A methionine set between a glutamate and an arginine marks the site studied here, on a helical face of an Hpt domain-containing protein from Paracoccus. The binder was a minibinder of 90 residues. Every structure and every outcome described here was computed, and none was measured.

Target sequence: MIDWKQVTDLRDKVGPDRLVVILDMALLDIEMRLRGLDARPQDLARELPILRRAAAEMGFSNCTALCRKAEEQLARQGHLDLGTAALKASFGHTRQIFLRDLPQVMAKMPSGSGPPRPP

Starting binder sequence: SEEEEREFEEILEELERRFREIGDDEDRIREFLNELRERYRRRLDPEYRELLDRLFDKMWPGVLSAPDEDIQRRFARFLVDILALNERRR

Co-folded model of the target and the binder:
Amino acid sequence: MIDWKQVTDLRDKVGPDRLVVILDMALLDIEMRLRGLDARPQDLARELPILRRAAAEMGFSNCTALCRKAEEQLARQGHLDLGTAALKASFGHTRQIFLRDLPQVMAKMPSGSGPPRPP
Amino acid sequence: SEEEEREFEEILEELERRFREIGDDEDRIREFLNELRERYRRRLDPEYRELLDRLFDKMWPGVLSAPDEDIQRRFARFLVDILALNERRR
Repeated sequence: MIDWKQVTDLRDKVGPDRLVVILDMALLDIEMRLRGLDARPQDLARELPILRRAAAEMGFSNCTALCRKAEEQLARQGHLDLGTAALKASFGHTRQIFLRDLPQVMAKMPSGSGPPRPP
Repeated sequence: SEEEEREFEEILEELERRFREIGDDEDRIREFLNELRERYRRRLDPEYRELLDRLFDKMWPGVLSAPDEDIQRRFARFLVDILALNERRR
């Protein structure tokens, strides 16, 4: 479940050439931070909000919701019952779908919100 | 940790300054990116070297073909984040 409005709004703001670079960097940043979650579990309180915001900026709605739930669980009980595995799985699946569908989204103007760019 | 944070801020400021001095000269940007990869690759453990290599591979065309202060700033910040993550590992 991807809210493509985030991507198309960014494309309207920065242009298609810069969009590709920014998206590649954002995906790599998410991967880097997911590795850090496993290596340093004491950093969860700091890293989960960062991951949630990164997911939201990419339109990864399912990942954003999972990050929020993990943040709430950590605040309530000081740990995650199931660790980070579900979070990593969600990001992995969403990344695959994102990369599969991105070229088609970019080839078509999104229906809905955001001002159209005149030629 | 405070000393590490200041060091990373100094690295970030140097990177931004160097990019501004070079401007949009593609050959000089290419030389600078190669220098950065060589310099920082040696400082990283193997798993973070792989992240560094992927950062440079993904950013290379964008930084070279459409130099932009925002892209260069994002690149510099990510490089510093890799360094910081390496230092904080157990």

That methionine, the target's M32, formed a nonpolar strip with V21, I22, M25 and L28, bordered by the charges of R18, D24, D29, E31, R33 and R35. The binder laid its third and fourth helices along it. Below, edited residues belong to the binder, and the partners they touched belong to the target.

The first mutant, R74K/D81E, altered the fourth helix, where R74 lay against I22 and M25, and D81 touched M32 and formed a salt bridge with R33. It scored far below the starting design and had no reliable binding pose. Both charges were preserved, so side-chain shape or reach may have mattered.

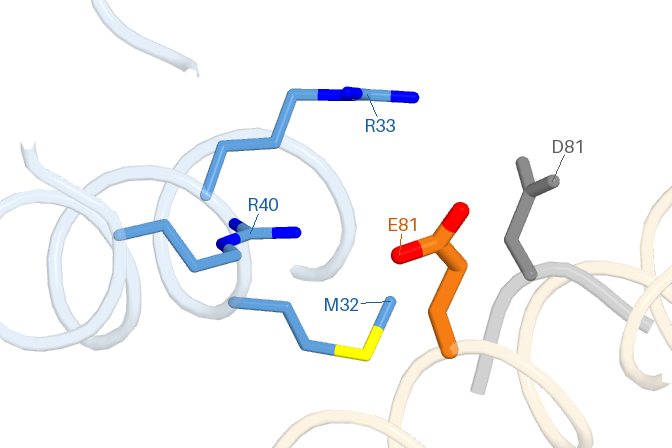
D81E beside target M32, R33 and R40, with the old side chain in gray, the new one in orange and target residues in blue. Each close-up shows one of several predicted models, with close polar atoms joined by dashes; some don't hold up in repeat predictions, and the text doesn't count them.

R74L/L85W replaced the same arginine, along with a leucine resting on M32. This mutant scored below the start, and its placement was uncertain. Leucine lacks arginine's length and charge, while tryptophan may have been too bulky beside M32.

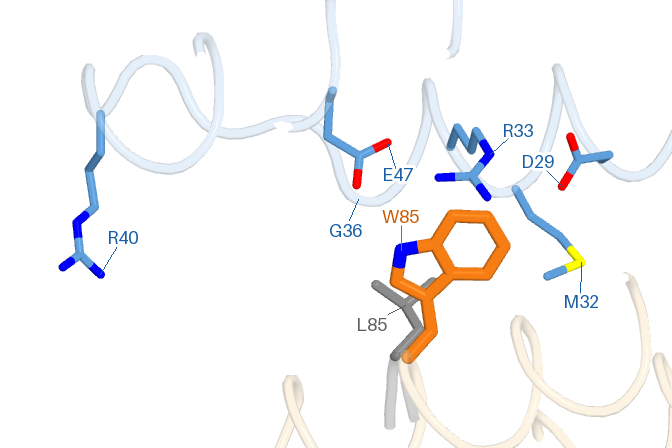
L85W with target residues including M32, R33 and G36.

In M59F/D81P, the edits fell on a third-helix methionine covering V21 and M25 and on the aspartate paired with R33. The pair was predicted to destabilize the complex severely, and no credible pose emerged. Proline cannot form the salt bridge and disrupts helical hydrogen bonding, though the rigid phenylalanine may also have fitted poorly.

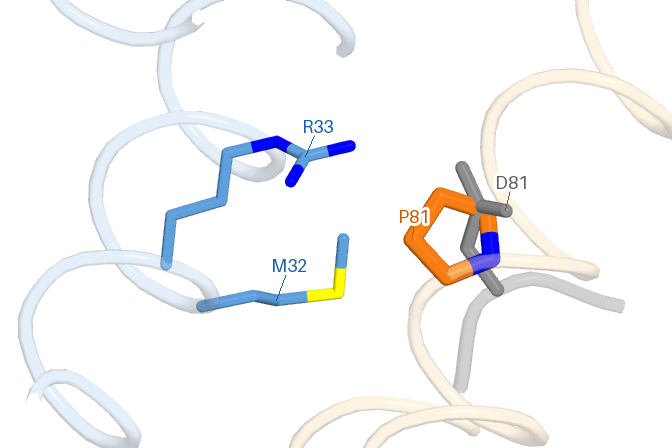
D81P next to target M32 and R33.

E50D/R89Y shortened a third-helix glutamate that paired with R35 near the like charge of E31, and replaced a fourth-helix arginine that grazed R40. The result fell far below the start, without a settled pose. Aspartate may have been too short to reach R35, but the tyrosine's effect could not be separated.

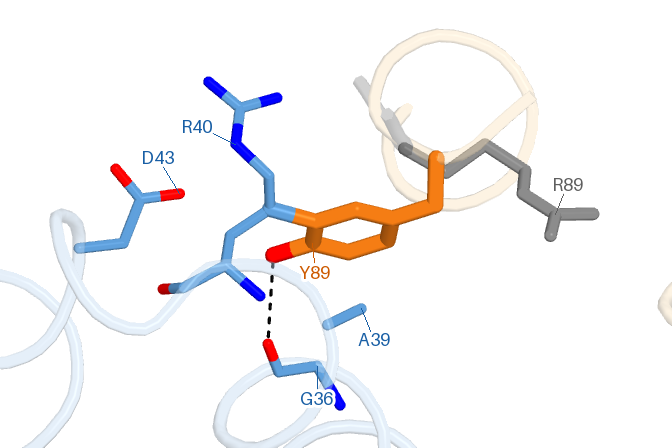
R89Y near target G36, R40 and D43.

F78M/I82R changed the middle of the fourth helix. F78 spanned M25, L28, D29 and M32, while I82 only brushed M32. A large destabilization was predicted, and the binder could not be placed with confidence. Losing a broad ring and bringing a charge to the nonpolar strip were both plausible causes.

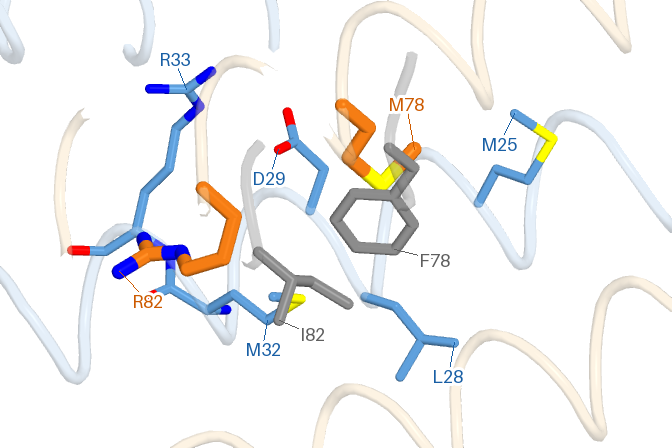
F78M and I82R opposite target M25, L28, D29, M32 and R33.

R54A/R74Y exchanged two arginines. R54, in the third helix, leaned on L28 and paired with E31 despite nearby R35 and R95, and R74 covered I22 and M25. The mutant scored well below the start and gave no dependable pose. Each arginine had offered a long stem for packing and a charged tip, a combination that neither replacement supplied.

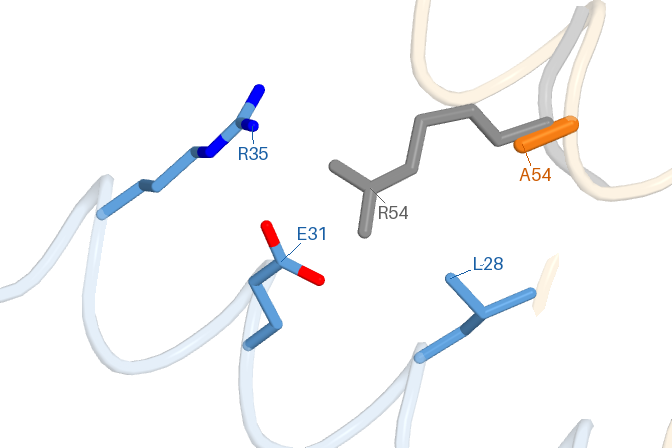
R54A facing target L28, E31 and R35.

K58R/I71P involved a third-helix lysine lying against D24 and an isoleucine, early in the fourth helix, that touched V21 and I22. These edits were predicted to destabilize the complex greatly, leaving its geometry unresolved. Arginine kept the charge, so proline's strain on the helix seemed the likelier cause.

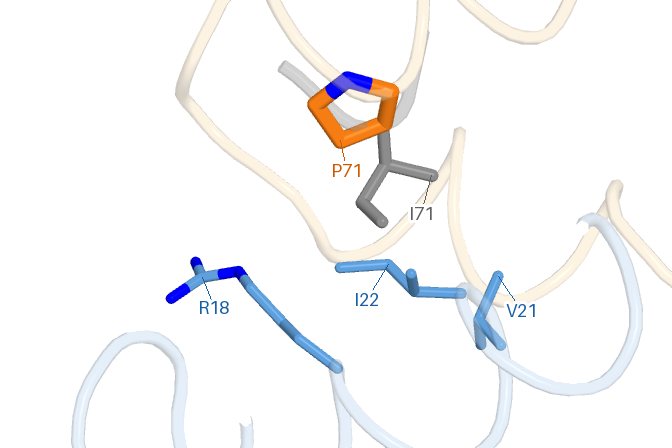
I71P laid onto the earlier design's pose, with target R18, V21 and I22.

I71L/R88N exchanged that isoleucine for its isomer and replaced an arginine near the end of the fourth helix, close to the like charge of R46. It scored far above the start and became the best design so far. L71 touched R18 and I22, and N88 only skimmed R46. Elsewhere, binder Y48, L51 and L55 gained contacts with target M32, E31 and L28, respectively, while binder M59 left V21. The gain may have come from this resettling along the third helix, and could not be assigned to either edit.

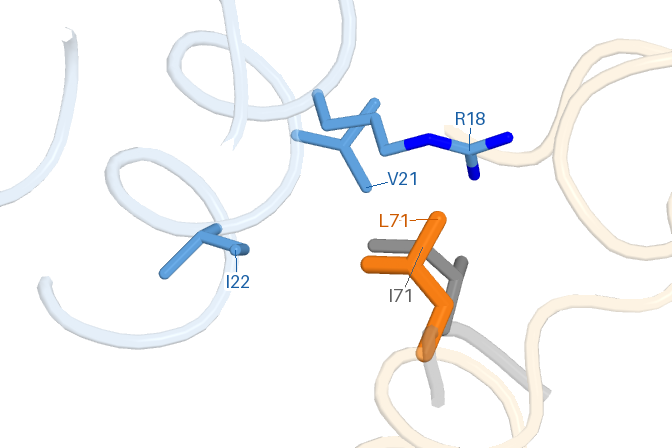
I71L beside target R18, V21 and I22.

Built on that design, Y48R/I82E replaced two residues that now rested on M32, one from each helix. The mutant dropped far below the best design so far, with no trustworthy pose. Two charges flanking a methionine would probably be costly to shield from water.

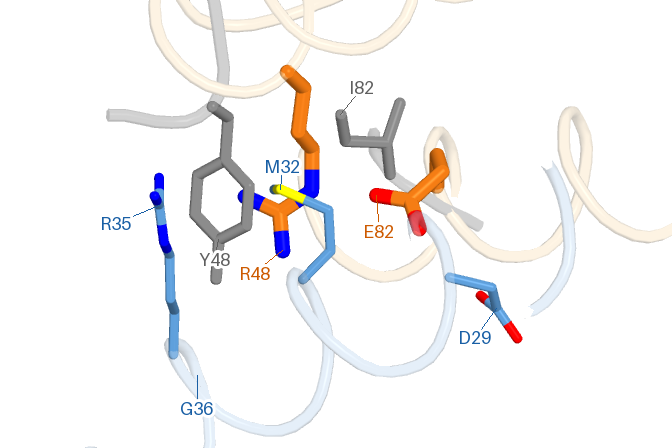
Y48R and I82E around target M32, with D29, R35 and G36.

K58T/F78R removed a lysine now salt-bridged to D24 and the phenylalanine covering L28, D29 and M32. The prediction was a strongly destabilized complex with no clear arrangement. Threonine could not preserve the ion pair, and arginine was probably a poor match for the nonpolar center.

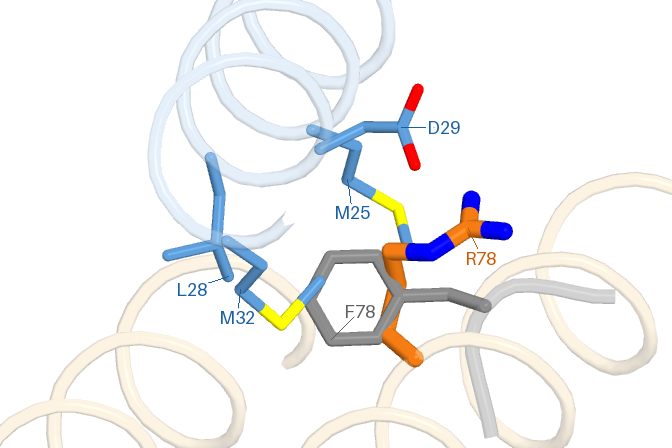
F78R opposite target M25, L28, D29 and M32.

L71F/I82V enlarged the residue touching R18 and I22 and trimmed one touching M32. This mutant scored below the best design so far. F71 reached R18, V21, I22 and M25, and V82 still met M32. Binder G62 gained a backbone hydrogen bond to R18, and binder L51 and F78 reached L28 and M25, respectively, but binder R54 lost L28 and M59 lost M25. The ring may have displaced useful packing, although the contacts did not clearly explain the decline.

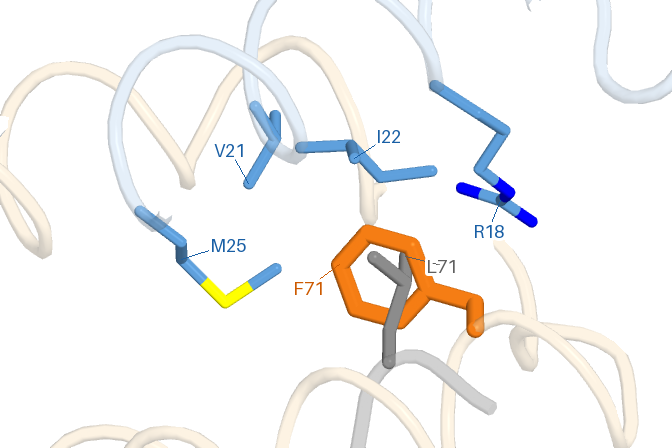
L71F against target R18, V21, I22 and M25.

R54L/A66L changed the arginine that met L28 and E31, together with a loop alanine that had no lasting target contact. It came out far below the best design so far, and its pose was undetermined. Leucine might suit L28 but could not pair with E31, and an indirect effect of the loop edit remained possible.

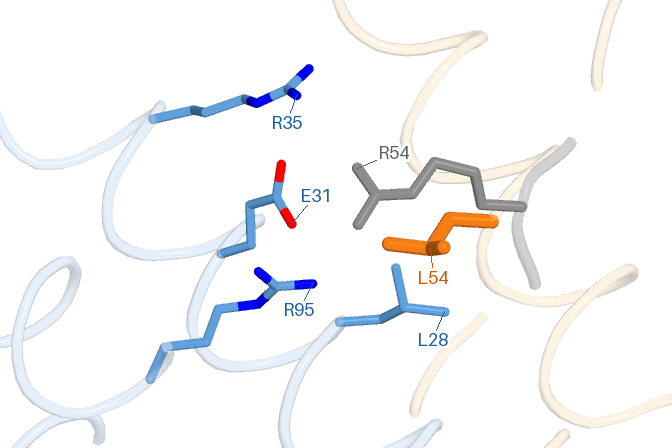
R54L laid onto the earlier design's pose, with target L28, E31, R35 and R95.

R54P/D81S replaced the partner of E31 on one helix and the partner of R33 on the other. Severe destabilization was predicted, with no convincing pose. Neither salt bridge could survive, and proline probably distorted the third helix as well.

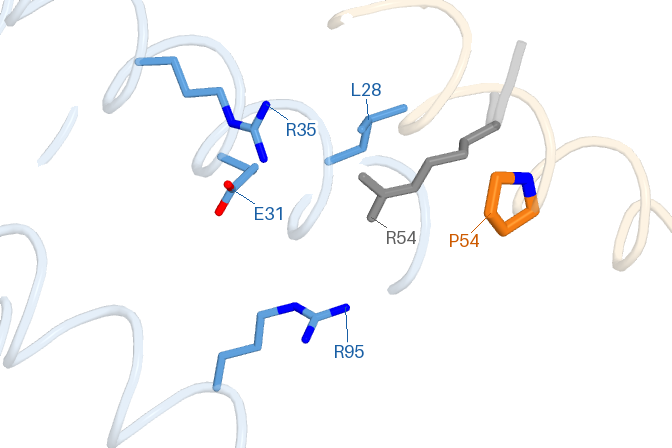
R54P near target L28, E31, R35 and R95.

R54E/F78R reversed the charge facing E31 and again replaced the ring over L28, D29 and M32. The mutant scored far below the best design so far and could not be positioned reliably. Glutamate might have been expected to suit R35 and R95, but repulsion from E31, loss of the ring, or both apparently outweighed any benefit.

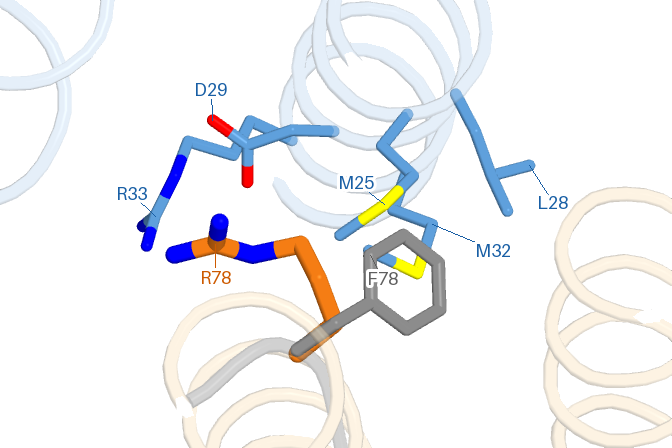
F78R with target M25, L28, D29, M32 and R33.

Y48N/I82A put smaller, uncharged residues at two positions touching M32. The pair was predicted to stabilize the complex, and this became the best design so far. N48 still met M32, while A82 touched it only lightly. Binder L51, L55 and F78 gained contacts with L28, D24 and M25, respectively, although binder E50 lost its salt bridge to R35 and R54 left L28. Less bulk around M32, with no added charge, may have let the helices seat better.

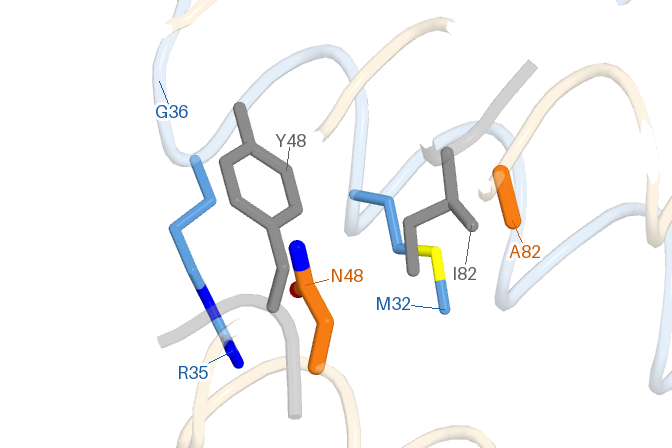
Y48N and I82A near target M32, R35 and G36.

From there, D68T/R89M altered both ends of the interface. D68, in the loop, paired with R18, while R89 now hydrogen-bonded to the backbone of M32 and R33 and lay against R33 and G36. The mutant scored far below the best design so far. Neither new residue kept a stable target contact, the pose shifted, and binder N48, L51 and L55 lost M32, L28 and D24, respectively. The two polar anchors had probably helped hold the helices in register.

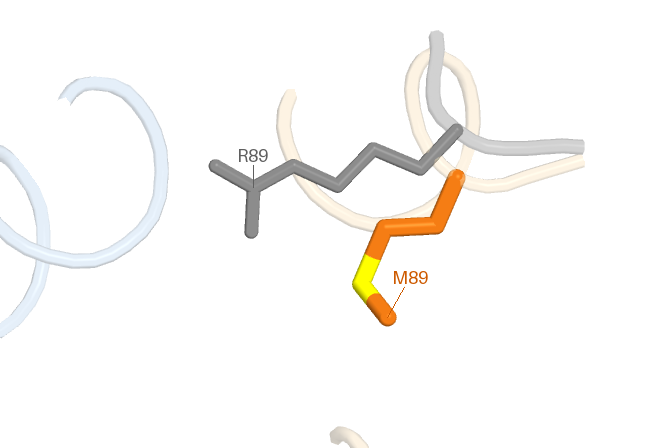
R89M, with the old binder laid onto the new pose and no target residue near enough to be drawn.

F75M/D81S replaced a fourth-helix phenylalanine resting on M25 and the aspartate paired with R33. It was predicted to destabilize the complex heavily, and no firm pose was found. Serine gave up the salt bridge, while flexible methionine may have covered M25 less well than the ring.

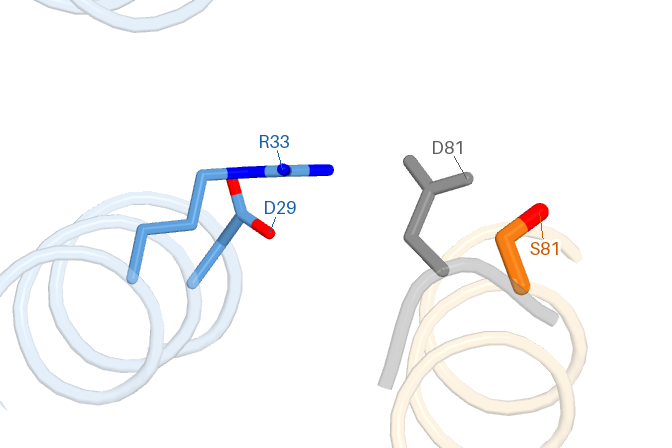
D81S laid onto the earlier design's pose, with target D29 and R33.

L71I/N88R restored two starting residues, at a point when L71 touched V21 and I22 and N88 had no persistent partner. This mutant scored above the best design so far and took its place. I71 rested on V21. R88, though still near the positive R46, now lay against it, formed a backbone hydrogen bond with R40 and paired with target E47. Binder E50 regained R35 and R54 regained L28, while binder N48, L51 and L55 lost M32, L28 and D24, respectively. Since the opposite exchange had helped earlier, the effect evidently depended on context. Smaller residues at 48 and 82 may have allowed R88 to reach its new partners.

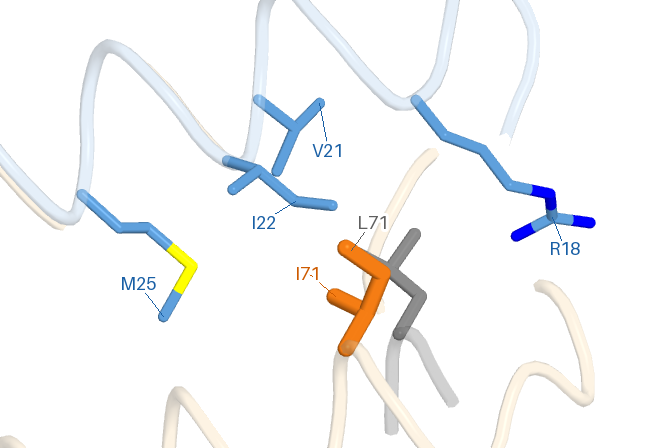
L71I beside target R18, V21, I22 and M25.

E50L/I71H replaced the glutamate paired with R35 and the isoleucine on V21. The outcome lay far below the best design so far, with no dependable pose. Leucine could not form the salt bridge, and a polar ring probably suited V21 poorly.

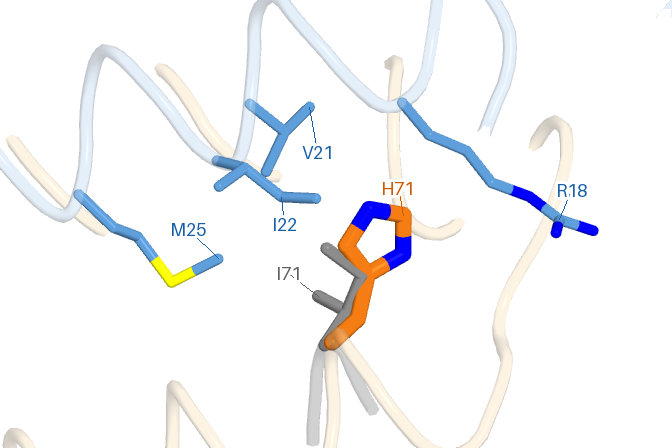
I71H with target R18, V21, I22 and M25.

The best design overall was the one produced by L71I/N88R, which differed from the start only by Y48N/I82A. It scored far above the starting design, and its interface was predicted with confidence.

Final binder sequence: SEEEEREFEEILEELERRFREIGDDEDRIREFLNELRERYRRRLDPENRELLDRLFDKMWPGVLSAPDEDIQRRFARFLVDALALNERRR

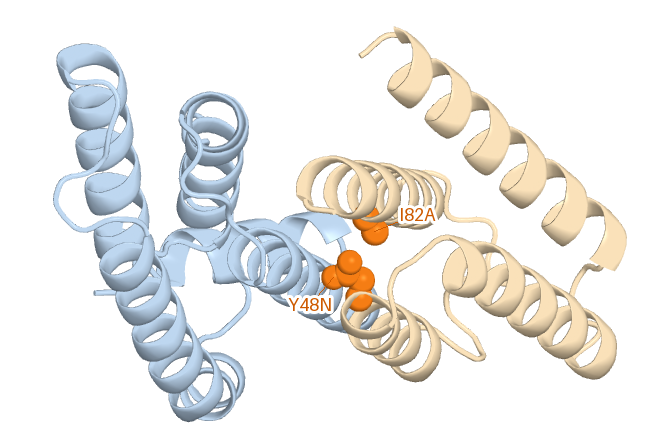
The whole final complex, with the target in pale blue, the binder in pale orange and the side chains that differ from the start as orange spheres.

Because edits came in pairs, the preferences at single positions remained inferences. The predictions favored nonpolar cover for the target's strip from V21 to M32, supplied by binder L51, L55, M59, V63, F75, F78 and L85, with an aliphatic residue at 71 and the long stem of R74. Beside target M32, they favored smaller, uncharged residues at binder positions 48 and 82.

Around the strip, they favored complementary charges: binder E50, D68 and D81 facing target R35, R18 and R33, and binder R54 and K58 facing target E31 and D24. Binder R89 held the target backbone at R33 and G36, and arginine at 88 was favored in the design where it reached target E47. The changes to avoid, by these predictions, were prolines in the contacting helices, charges at 48, 78 or 82, rings at 71, and removing or resizing the side chains that formed the bordering salt bridges.